Interviewer: How does a binder cover exposed aromatic rings while also satisfying the charged and polar groups beside them? That is the problem at this site on a GNAT family acetyltransferase from Eubacteriales.

The target sequence is: MVAYYLDNRKIVGYYSLLLQEDNQCELNNLSVLPDYRHNNIGTALLNDAFIRAKNMGCVKINIGIVEENKILRKWYEDNGFTHTGIKKYDFFPFTCGYMEKPLQSKF

The starting nanobody is: QLQLVESGGGLVQAGGSLRLSCTASGSSFIMGWFRQGPGKEREFVASIESNPGNTYYVDSVKGRFTISRDNAKNTLYLQMNSLKSEDTAVYYCAALQLVGGDSKLHWGKGTRVTVSS

A model of the two together, with the target as the first chain:
Amino acid sequence: MVAYYLDNRKIVGYYSLLLQEDNQCELNNLSVLPDYRHNNIGTALLNDAFIRAKNMGCVKINIGIVEENKILRKWYEDNGFTHTGIKKYDFFPFTCGYMEKPLQSKF
Amino acid sequence: QLQLVESGGGLVQAGGSLRLSCTASGSSFIMGWFRQGPGKEREFVASIESNPGNTYYVDSVKGRFTISRDNAKNTLYLQMNSLKSEDTAVYYCAALQLVGGDSKLHWGKGTRVTVSS
């Protein structure tokens, strides 16, 4: 599923959730346009993603990051994510990082 | 299976410009462009994160190429300006999809760029 954040009919942020096996949700493409980043839109989208993931039956949300992006990693940590690992592809100038947040089931 | 479809390649004179596009069938947390010149290994060109949209470039294209993405449309772009003969290659769209708490790298079929002197 995909969600959008609108400002005067302009898409200024969005995310996507994919339900996987074992009731895990993959959060991809959570983003906010640069000019809109200081208005808590990212946090609003992330909190909406937590609610929707719980309603979809997910017990965990997974994300991928560029490991060198310490600001983004800190932001996810502040929102209850824990770093779980890395992967280095020789042809990328960066390292992939992985994080997860457990969710409480509705039932 | 995540599918990637490139377009916008062609023949251009040195100093010219081209814009490549890549449409993805689904979401990914990193997208990028690679290229393979005649008789060479595939090499990294540029990549972009979904949030905050940080970009990365190989040194040989900095200042000439601009990567961007429209995350709502799952579409990746590469604006190539001041093209040189050494930019001649097949350009491949790539995407890193999060799968089971790990990443899976997907490739497009490529689009050919030929820069004539």

Designer: Every structure and outcome here is a computed prediction, plausible but not confirmed by measurement. Numbering runs sequentially along each chain, without an antibody scheme.

Interviewer: What happens with leucine 96 to phenylalanine in the binder?

Designer: Leu96 rests against the target's Tyr89 and Phe92. Predicted binding is weaker. The ring adds target Phe91, but binder residues Ile30, Phe34 and Ser47 each lose a contact, suggesting that its bulk disturbs neighboring packing.

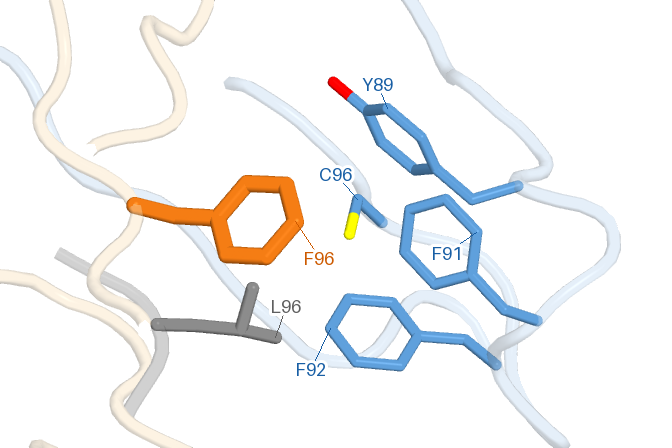
Leucine 96 to phenylalanine, with the old side chain gray, the new one orange, and target residues including Tyr89, Phe91 and Phe92 blue. Only one of the repeated predictions is pictured each time, with dashes for its possible hydrogen bonds; the description keeps to bonds found in a majority of the models.

Interviewer: And isoleucine 30 to leucine with leucine 96 to valine?

Designer: Ile30 touches target Val66 and Phe94, while Leu96 meets Tyr89 and Phe92. This variant is expected to be a weaker binder. Leu30 trades Val66 for Phe92, and Val96 loses Tyr89, perhaps through shorter reach. Either substitution could be responsible.

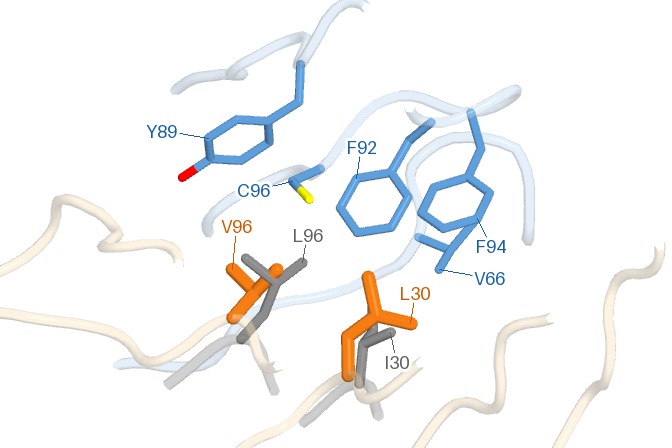
Isoleucine 30 to leucine and leucine 96 to valine, with target Val66, Tyr89, Phe92 and Phe94.

Interviewer: What about serine 50 to threonine?

Designer: Ser50 lies against target Asn29. Predicted binding is essentially unchanged, so the starting nanobody remains the working design. Threonine keeps that contact, and its extra methyl apparently adds little.

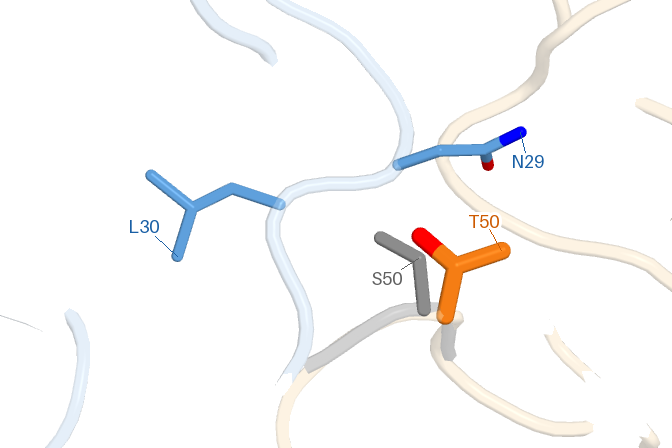
Serine 50 to threonine beside target Asn29 and Leu30.

Interviewer: Take glutamate 49 to leucine, serine 50 to valine, valine 99 to tyrosine and glycine 101 to lysine together.

Designer: Glu49 touches target Val66 and hydrogen-bonds to Asn69, Ser50 meets target Asn29, and the other two graze the surface around target Glu26. Predicted binding is much weaker. No reliable pose emerges, so losing glutamate's hydrogen bond is only one possible cause.

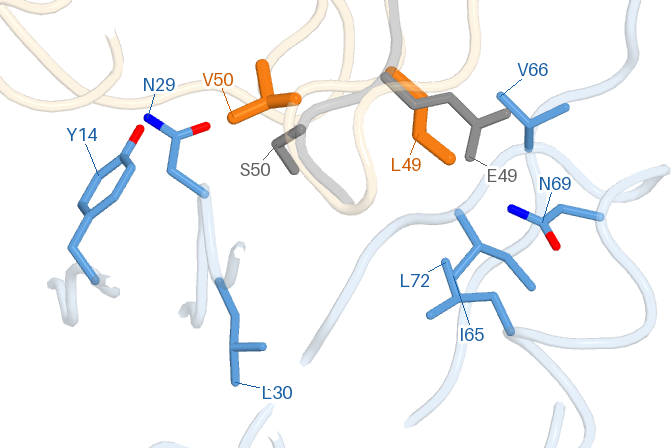
Glutamate 49 to leucine and serine 50 to valine, overlaid on the earlier pose near target Asn29, Val66 and Asn69.

Interviewer: How about isoleucine 30 to leucine, valine 99 to leucine, lysine 104 to arginine and leucine 105 to alanine?

Designer: Ile30 contacts target Val66 and Phe94, and Leu105 target Phe91; Val99 and Lys104 hardly reach the target. Predicted binding is stronger, and all four enter the working design. Leu30 meets target Phe92 and Phe94, binder Ser103 gains a backbone hydrogen bond to target Lys87, and binder Trp107 settles on Phe91. The small Ala105 may make room for that tryptophan, but no substitution can be credited alone.

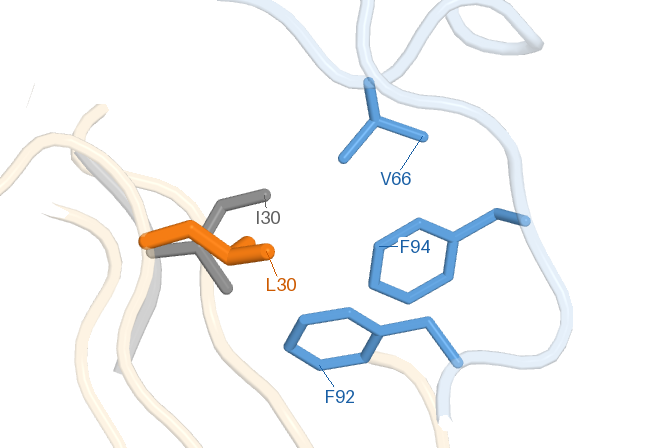
Isoleucine 30 to leucine among target Val66, Phe92 and Phe94.

Interviewer: What does phenylalanine 29 to tyrosine do?

Designer: Phe29 lies over target Gly64 and Ile65, with a backbone hydrogen bond to Asn28. The variant is expected to be a much weaker binder. Of these partners, Tyr29 keeps only Gly64. The added hydroxyl probably fits poorly against this strand and shifts the ring.

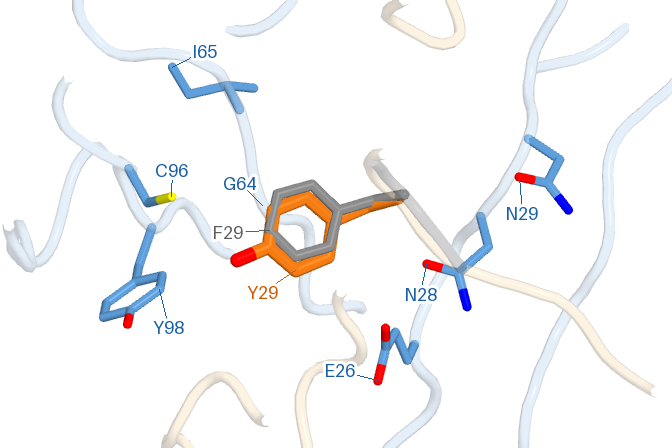
Phenylalanine 29 to tyrosine near target Asn28, Gly64 and Ile65.

Interviewer: And aspartate 102 to tyrosine?

Designer: Asp102 forms a salt bridge with target Lys87. With tyrosine, predicted binding is weaker. The ring merely brushes target Tyr98, and binder Ser103 loses its backbone bond to Lys87. The charge pair likely helps hold this loop in place.

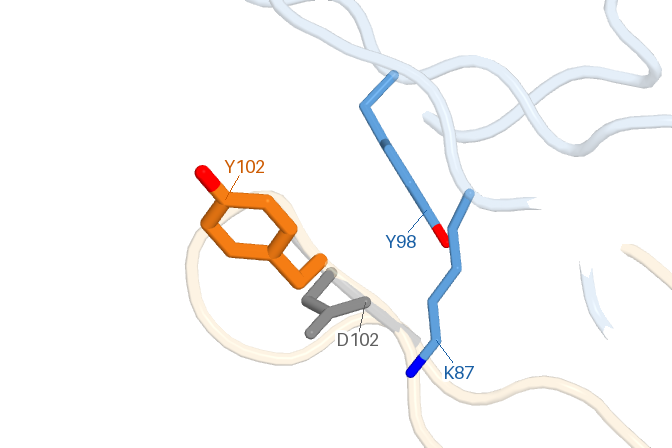
Aspartate 102 to tyrosine beside target Lys87 and Tyr98.

Interviewer: What comes of proline 52 to glycine?

Designer: Pro52 only skims target Arg37. This variant is expected to be a stronger binder and becomes the working design. Gly52 makes a backbone-to-backbone hydrogen bond with target Leu30. Glycine offers flexibility and an amide hydrogen that proline lacks, either of which could permit that pairing.

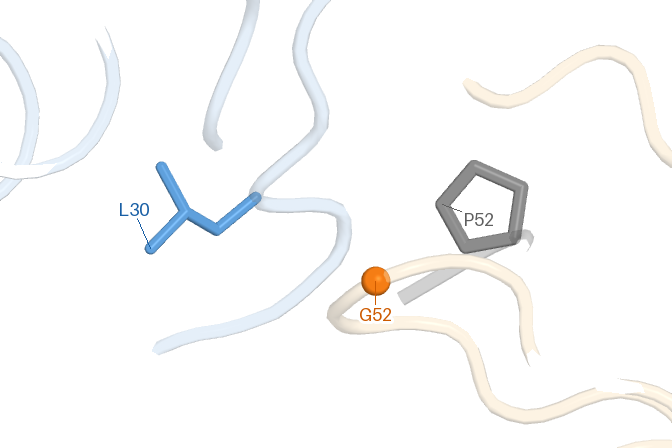
Proline 52 to glycine near target Leu30, with the old binder overlaid on the new pose.

Interviewer: Consider serine 27 to asparagine, phenylalanine 29 to serine, leucine 98 to arginine and alanine 105 to methionine.

Designer: Ser27 bonds to target Asn28, and Phe29 covers target Gly64, Cys96 and Tyr98. Leu98 nestles among target Glu26, Asn62, Ile63 and Tyr98, while Ala105 makes little contact. Predicted binding is far weaker, and the variant cannot be placed with confidence. Replacing two well-packed hydrophobic side chains is a plausible cause.

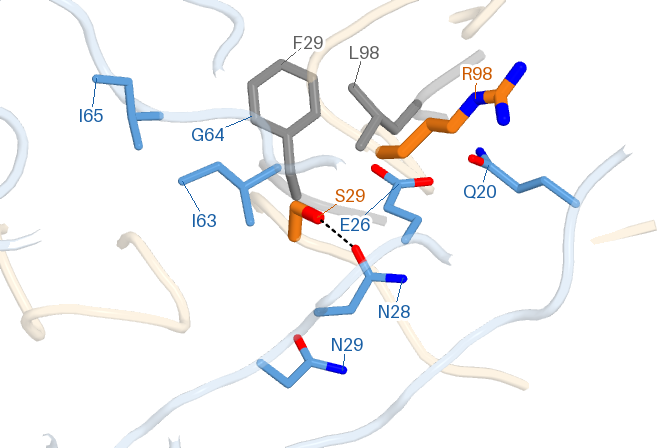
Leucine 98 to arginine and phenylalanine 29 to serine, with target Glu26, Ile63 and Gly64.

Interviewer: What about glycine 101 to tyrosine with serine 103 to tyrosine?

Designer: Gly101 grazes target Tyr98, and Ser103 hydrogen-bonds to target Lys87, Tyr89 and Tyr98. The pair gives weaker predicted binding. Tyr101 bonds to target Lys60, while Tyr103 packs broadly and bonds to the backbone of target Gly97. These gains may not repay the loss of serine's hydrogen bonds.

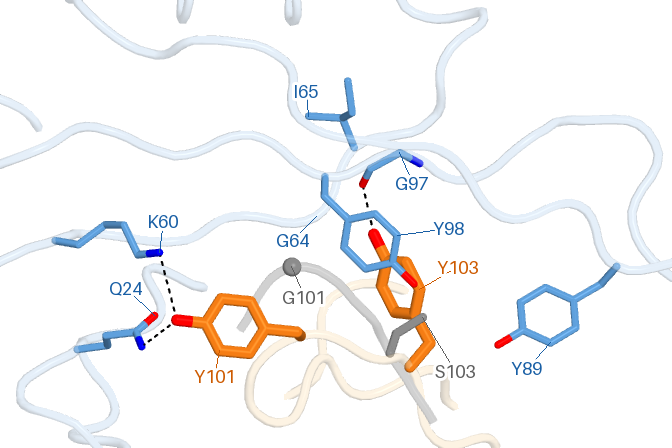
Glycine 101 to tyrosine and serine 103 to tyrosine, with target Lys60, Tyr89, Gly97 and Tyr98.

Interviewer: And serine 28 to alanine?

Designer: Ser28 has only glancing contact with target Glu26, Asn28 and Asn29. Predicted binding is weaker. Alanine sits much the same way, so its own contacts don't explain this, although elsewhere the binder's Phe29 loses target Tyr98 and its Ser103 loses target Lys87.

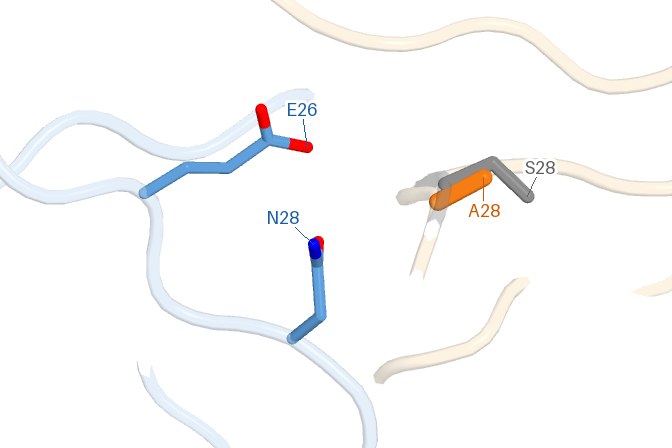
Serine 28 to alanine near target Glu26 and Asn28.

Interviewer: How do serine 28 to phenylalanine, asparagine 54 to aspartate, leucine 98 to valine and aspartate 102 to glycine fare?

Designer: Ser28 and Asn54 scarcely touch the target, Leu98 fills the patch around target Ile63, and Asp102 pairs with target Lys87. This is expected to be a far weaker binder. Asp54 gains a hydrogen bond to target Asn69, but Phe28 finds little, Val98 loses target Asn62 and Tyr98, and the salt bridge disappears. Those losses probably add up.

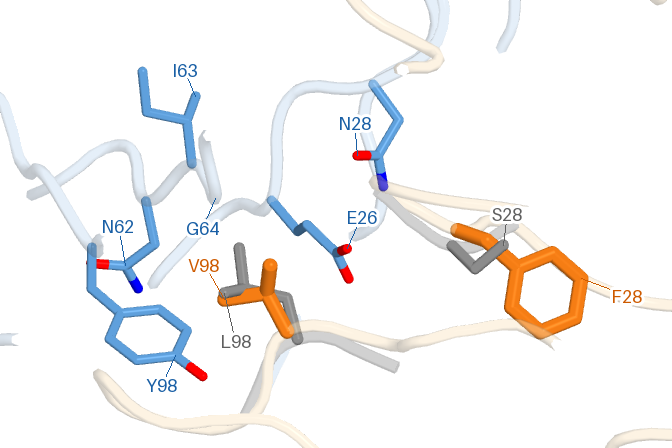
Leucine 98 to valine and serine 28 to phenylalanine, with target Asn28, Asn62, Ile63 and Tyr98.

Interviewer: What of leucine 96 to asparagine with glycine 101 to valine?

Designer: Leu96 leans on target Tyr89 and Phe92, and Gly101 just reaches target Tyr98. Predicted binding is much weaker, with no dependable pose. An amide may suit those rings poorly, or valine may strain the loop.

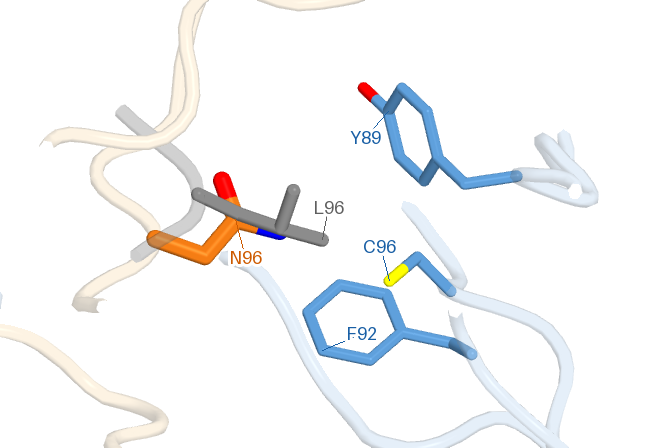
Leucine 96 to asparagine beside target Tyr89 and Phe92.

Interviewer: And asparagine 54 to threonine with glutamine 97 to glutamate?

Designer: Asn54 brushes target Asn69, and Gln97 has no lasting target contact. Predicted binding is stronger, so both join the working design. Thr54 hydrogen-bonds to Asn69, while Glu97 still has no steady partner. Binder Ser28 gains a backbone bond to target Asn28 as Ser27 lets go, and binder Leu30 reaches target Val66. Threonine's bond may help, but the two substitutions aren't separated.

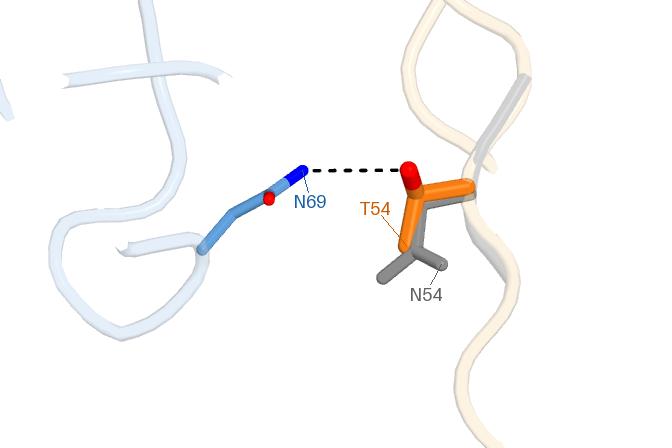
Asparagine 54 to threonine beside target Asn69.

Interviewer: What happens with serine 47 to proline and leucine 99 to tyrosine?

Designer: Ser47 lightly touches target Phe92 and Phe94, and Leu99 grazes target Gln20. The variant is expected to be a much weaker binder. Pro47 meets Phe94, which binder Phe44 loses, and Tyr99 only skims target Glu26. Proline may distort its framework strand, since nearby binder Glu49 also loses its bond to the backbone of target Val66, though tyrosine could contribute.

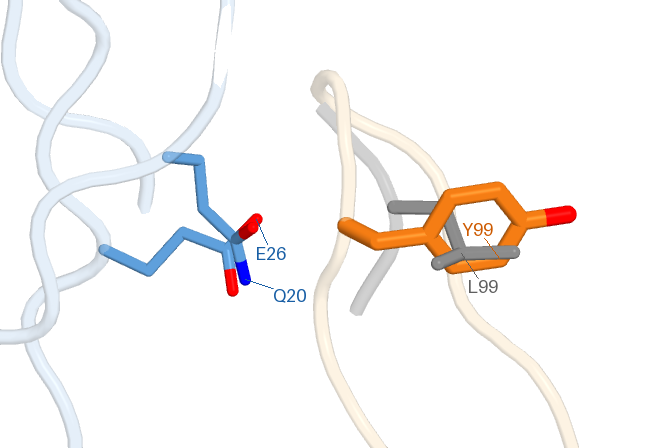
Leucine 99 to tyrosine near target Gln20 and Glu26.

Interviewer: How about leucine 98 to glutamine?

Designer: Leu98 sits against target Glu26, Asn62, Ile63 and Tyr98, with a backbone bond to Gln20. Here predicted binding is weaker. Glutamine keeps Gln20 and Glu26 and bonds to Ile63's backbone, but gives up the other packing. Despite its polar neighbors, this spot seems to prefer leucine's nonpolar shape.

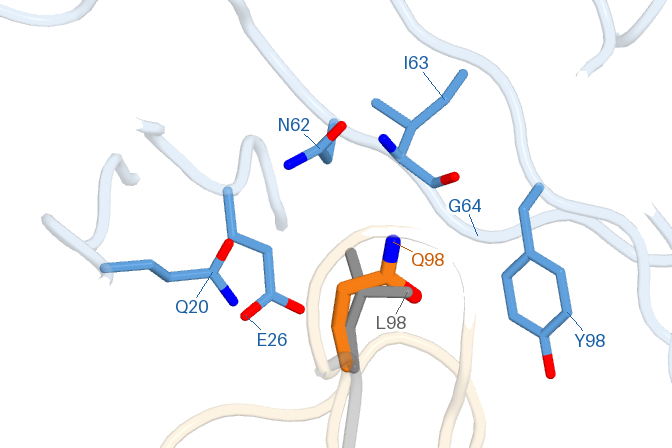
Leucine 98 to glutamine among target Glu26, Asn62, Ile63 and Tyr98.

Interviewer: Take serine 28 to alanine, threonine 54 to arginine, leucine 96 to valine and leucine 98 to asparagine.

Designer: Ser28 bonds to target Asn28 and Thr54 to target Asn69; Leu96 meets target Tyr89 and Phe92, and Leu98 the patch around target Ile63. Predicted binding is far weaker. Ala28 and Arg54 lose those hydrogen bonds, Val96 keeps both rings, and Asn98 sheds packing as glutamine does. The cost is probably shared.

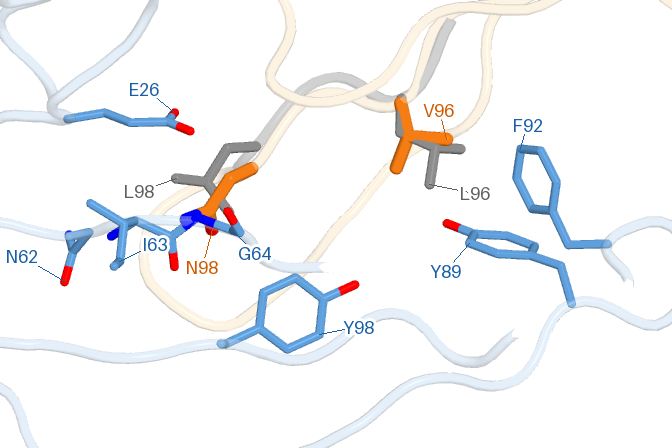
Leucine 98 to asparagine and leucine 96 to valine, with target Glu26, Ile63, Tyr89 and Phe92.

Interviewer: And leucine 30 to tryptophan, leucine 98 to valine, aspartate 102 to threonine and serine 103 to threonine?

Designer: Leu30 covers target Val66, Phe92 and Phe94, and Leu98 occupies its usual patch. Asp102 pairs with target Lys87, and Ser103 bonds to target Lys87, Tyr89 and Tyr98. Together they give much weaker predicted binding. Trp30 loses Val66, Val98 loses target Tyr98, and the threonines keep neither the salt bridge nor the hydrogen bonds. Any of these could matter.

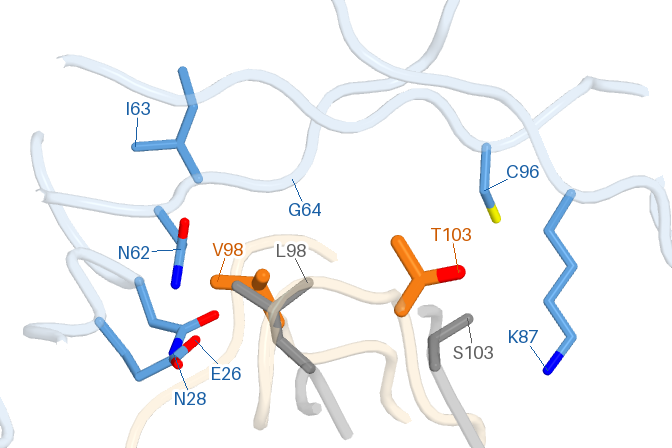
Leucine 98 to valine and serine 103 to threonine, with target Glu26, Ile63, Lys87 and Cys96.

Interviewer: Which design comes out best overall?

Designer: The one combining isoleucine 30 to leucine, proline 52 to glycine, asparagine 54 to threonine, glutamine 97 to glutamate, valine 99 to leucine, lysine 104 to arginine and leucine 105 to alanine. It is expected to be a much stronger binder than the start, with a confidently modelled interface.

Its sequence is: QLQLVESGGGLVQAGGSLRLSCTASGSSFLMGWFRQGPGKEREFVASIESNGGTTYYVDSVKGRFTISRDNAKNTLYLQMNSLKSEDTAVYYCAALELLGGDSRAHWGKGTRVTVSS

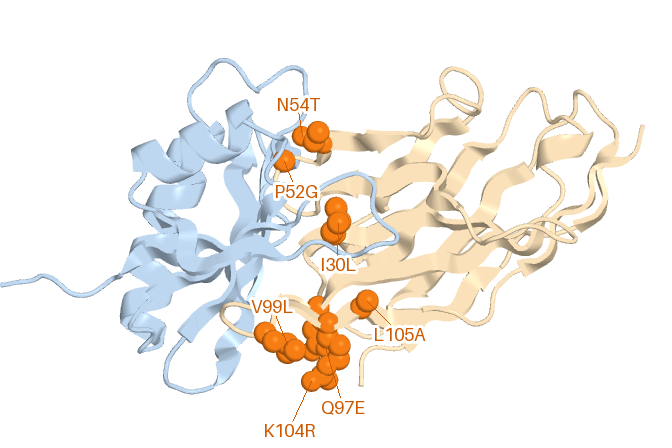
The final complex, with the target pale blue, the binder pale orange and side chains that differ from the start as orange spheres.

Interviewer: So what does this target want from a binder?

Designer: The predictions favor a hydrophobic cover for the target's Tyr89, Phe91, Phe92 and Phe94, supplied by the binder's Leu30, Phe34, Phe44, Tyr56, Leu96 and Trp107. Against the target's strands, they favor phenylalanine at binder position 29 and leucine at 98.

Around that packing, they favor well-placed polar partners: Asp102 for target Lys87, a small Ser103 for target Tyr89 and Tyr98, and Gly52 for the backbone of target Leu30. Glu49 and Thr54 serve target Asn69, and serine is preferred to alanine at binder position 28. The evidence at 30, 49, 54 and 103 comes only from combined substitutions.

They argue against a ring hydroxyl at 29, phenylalanine at 96, a polar replacement at 98 and removing the charge at 102, and less certainly against proline at 47. Extra contacts seem to help little when they displace the packing and hydrogen bonds already there.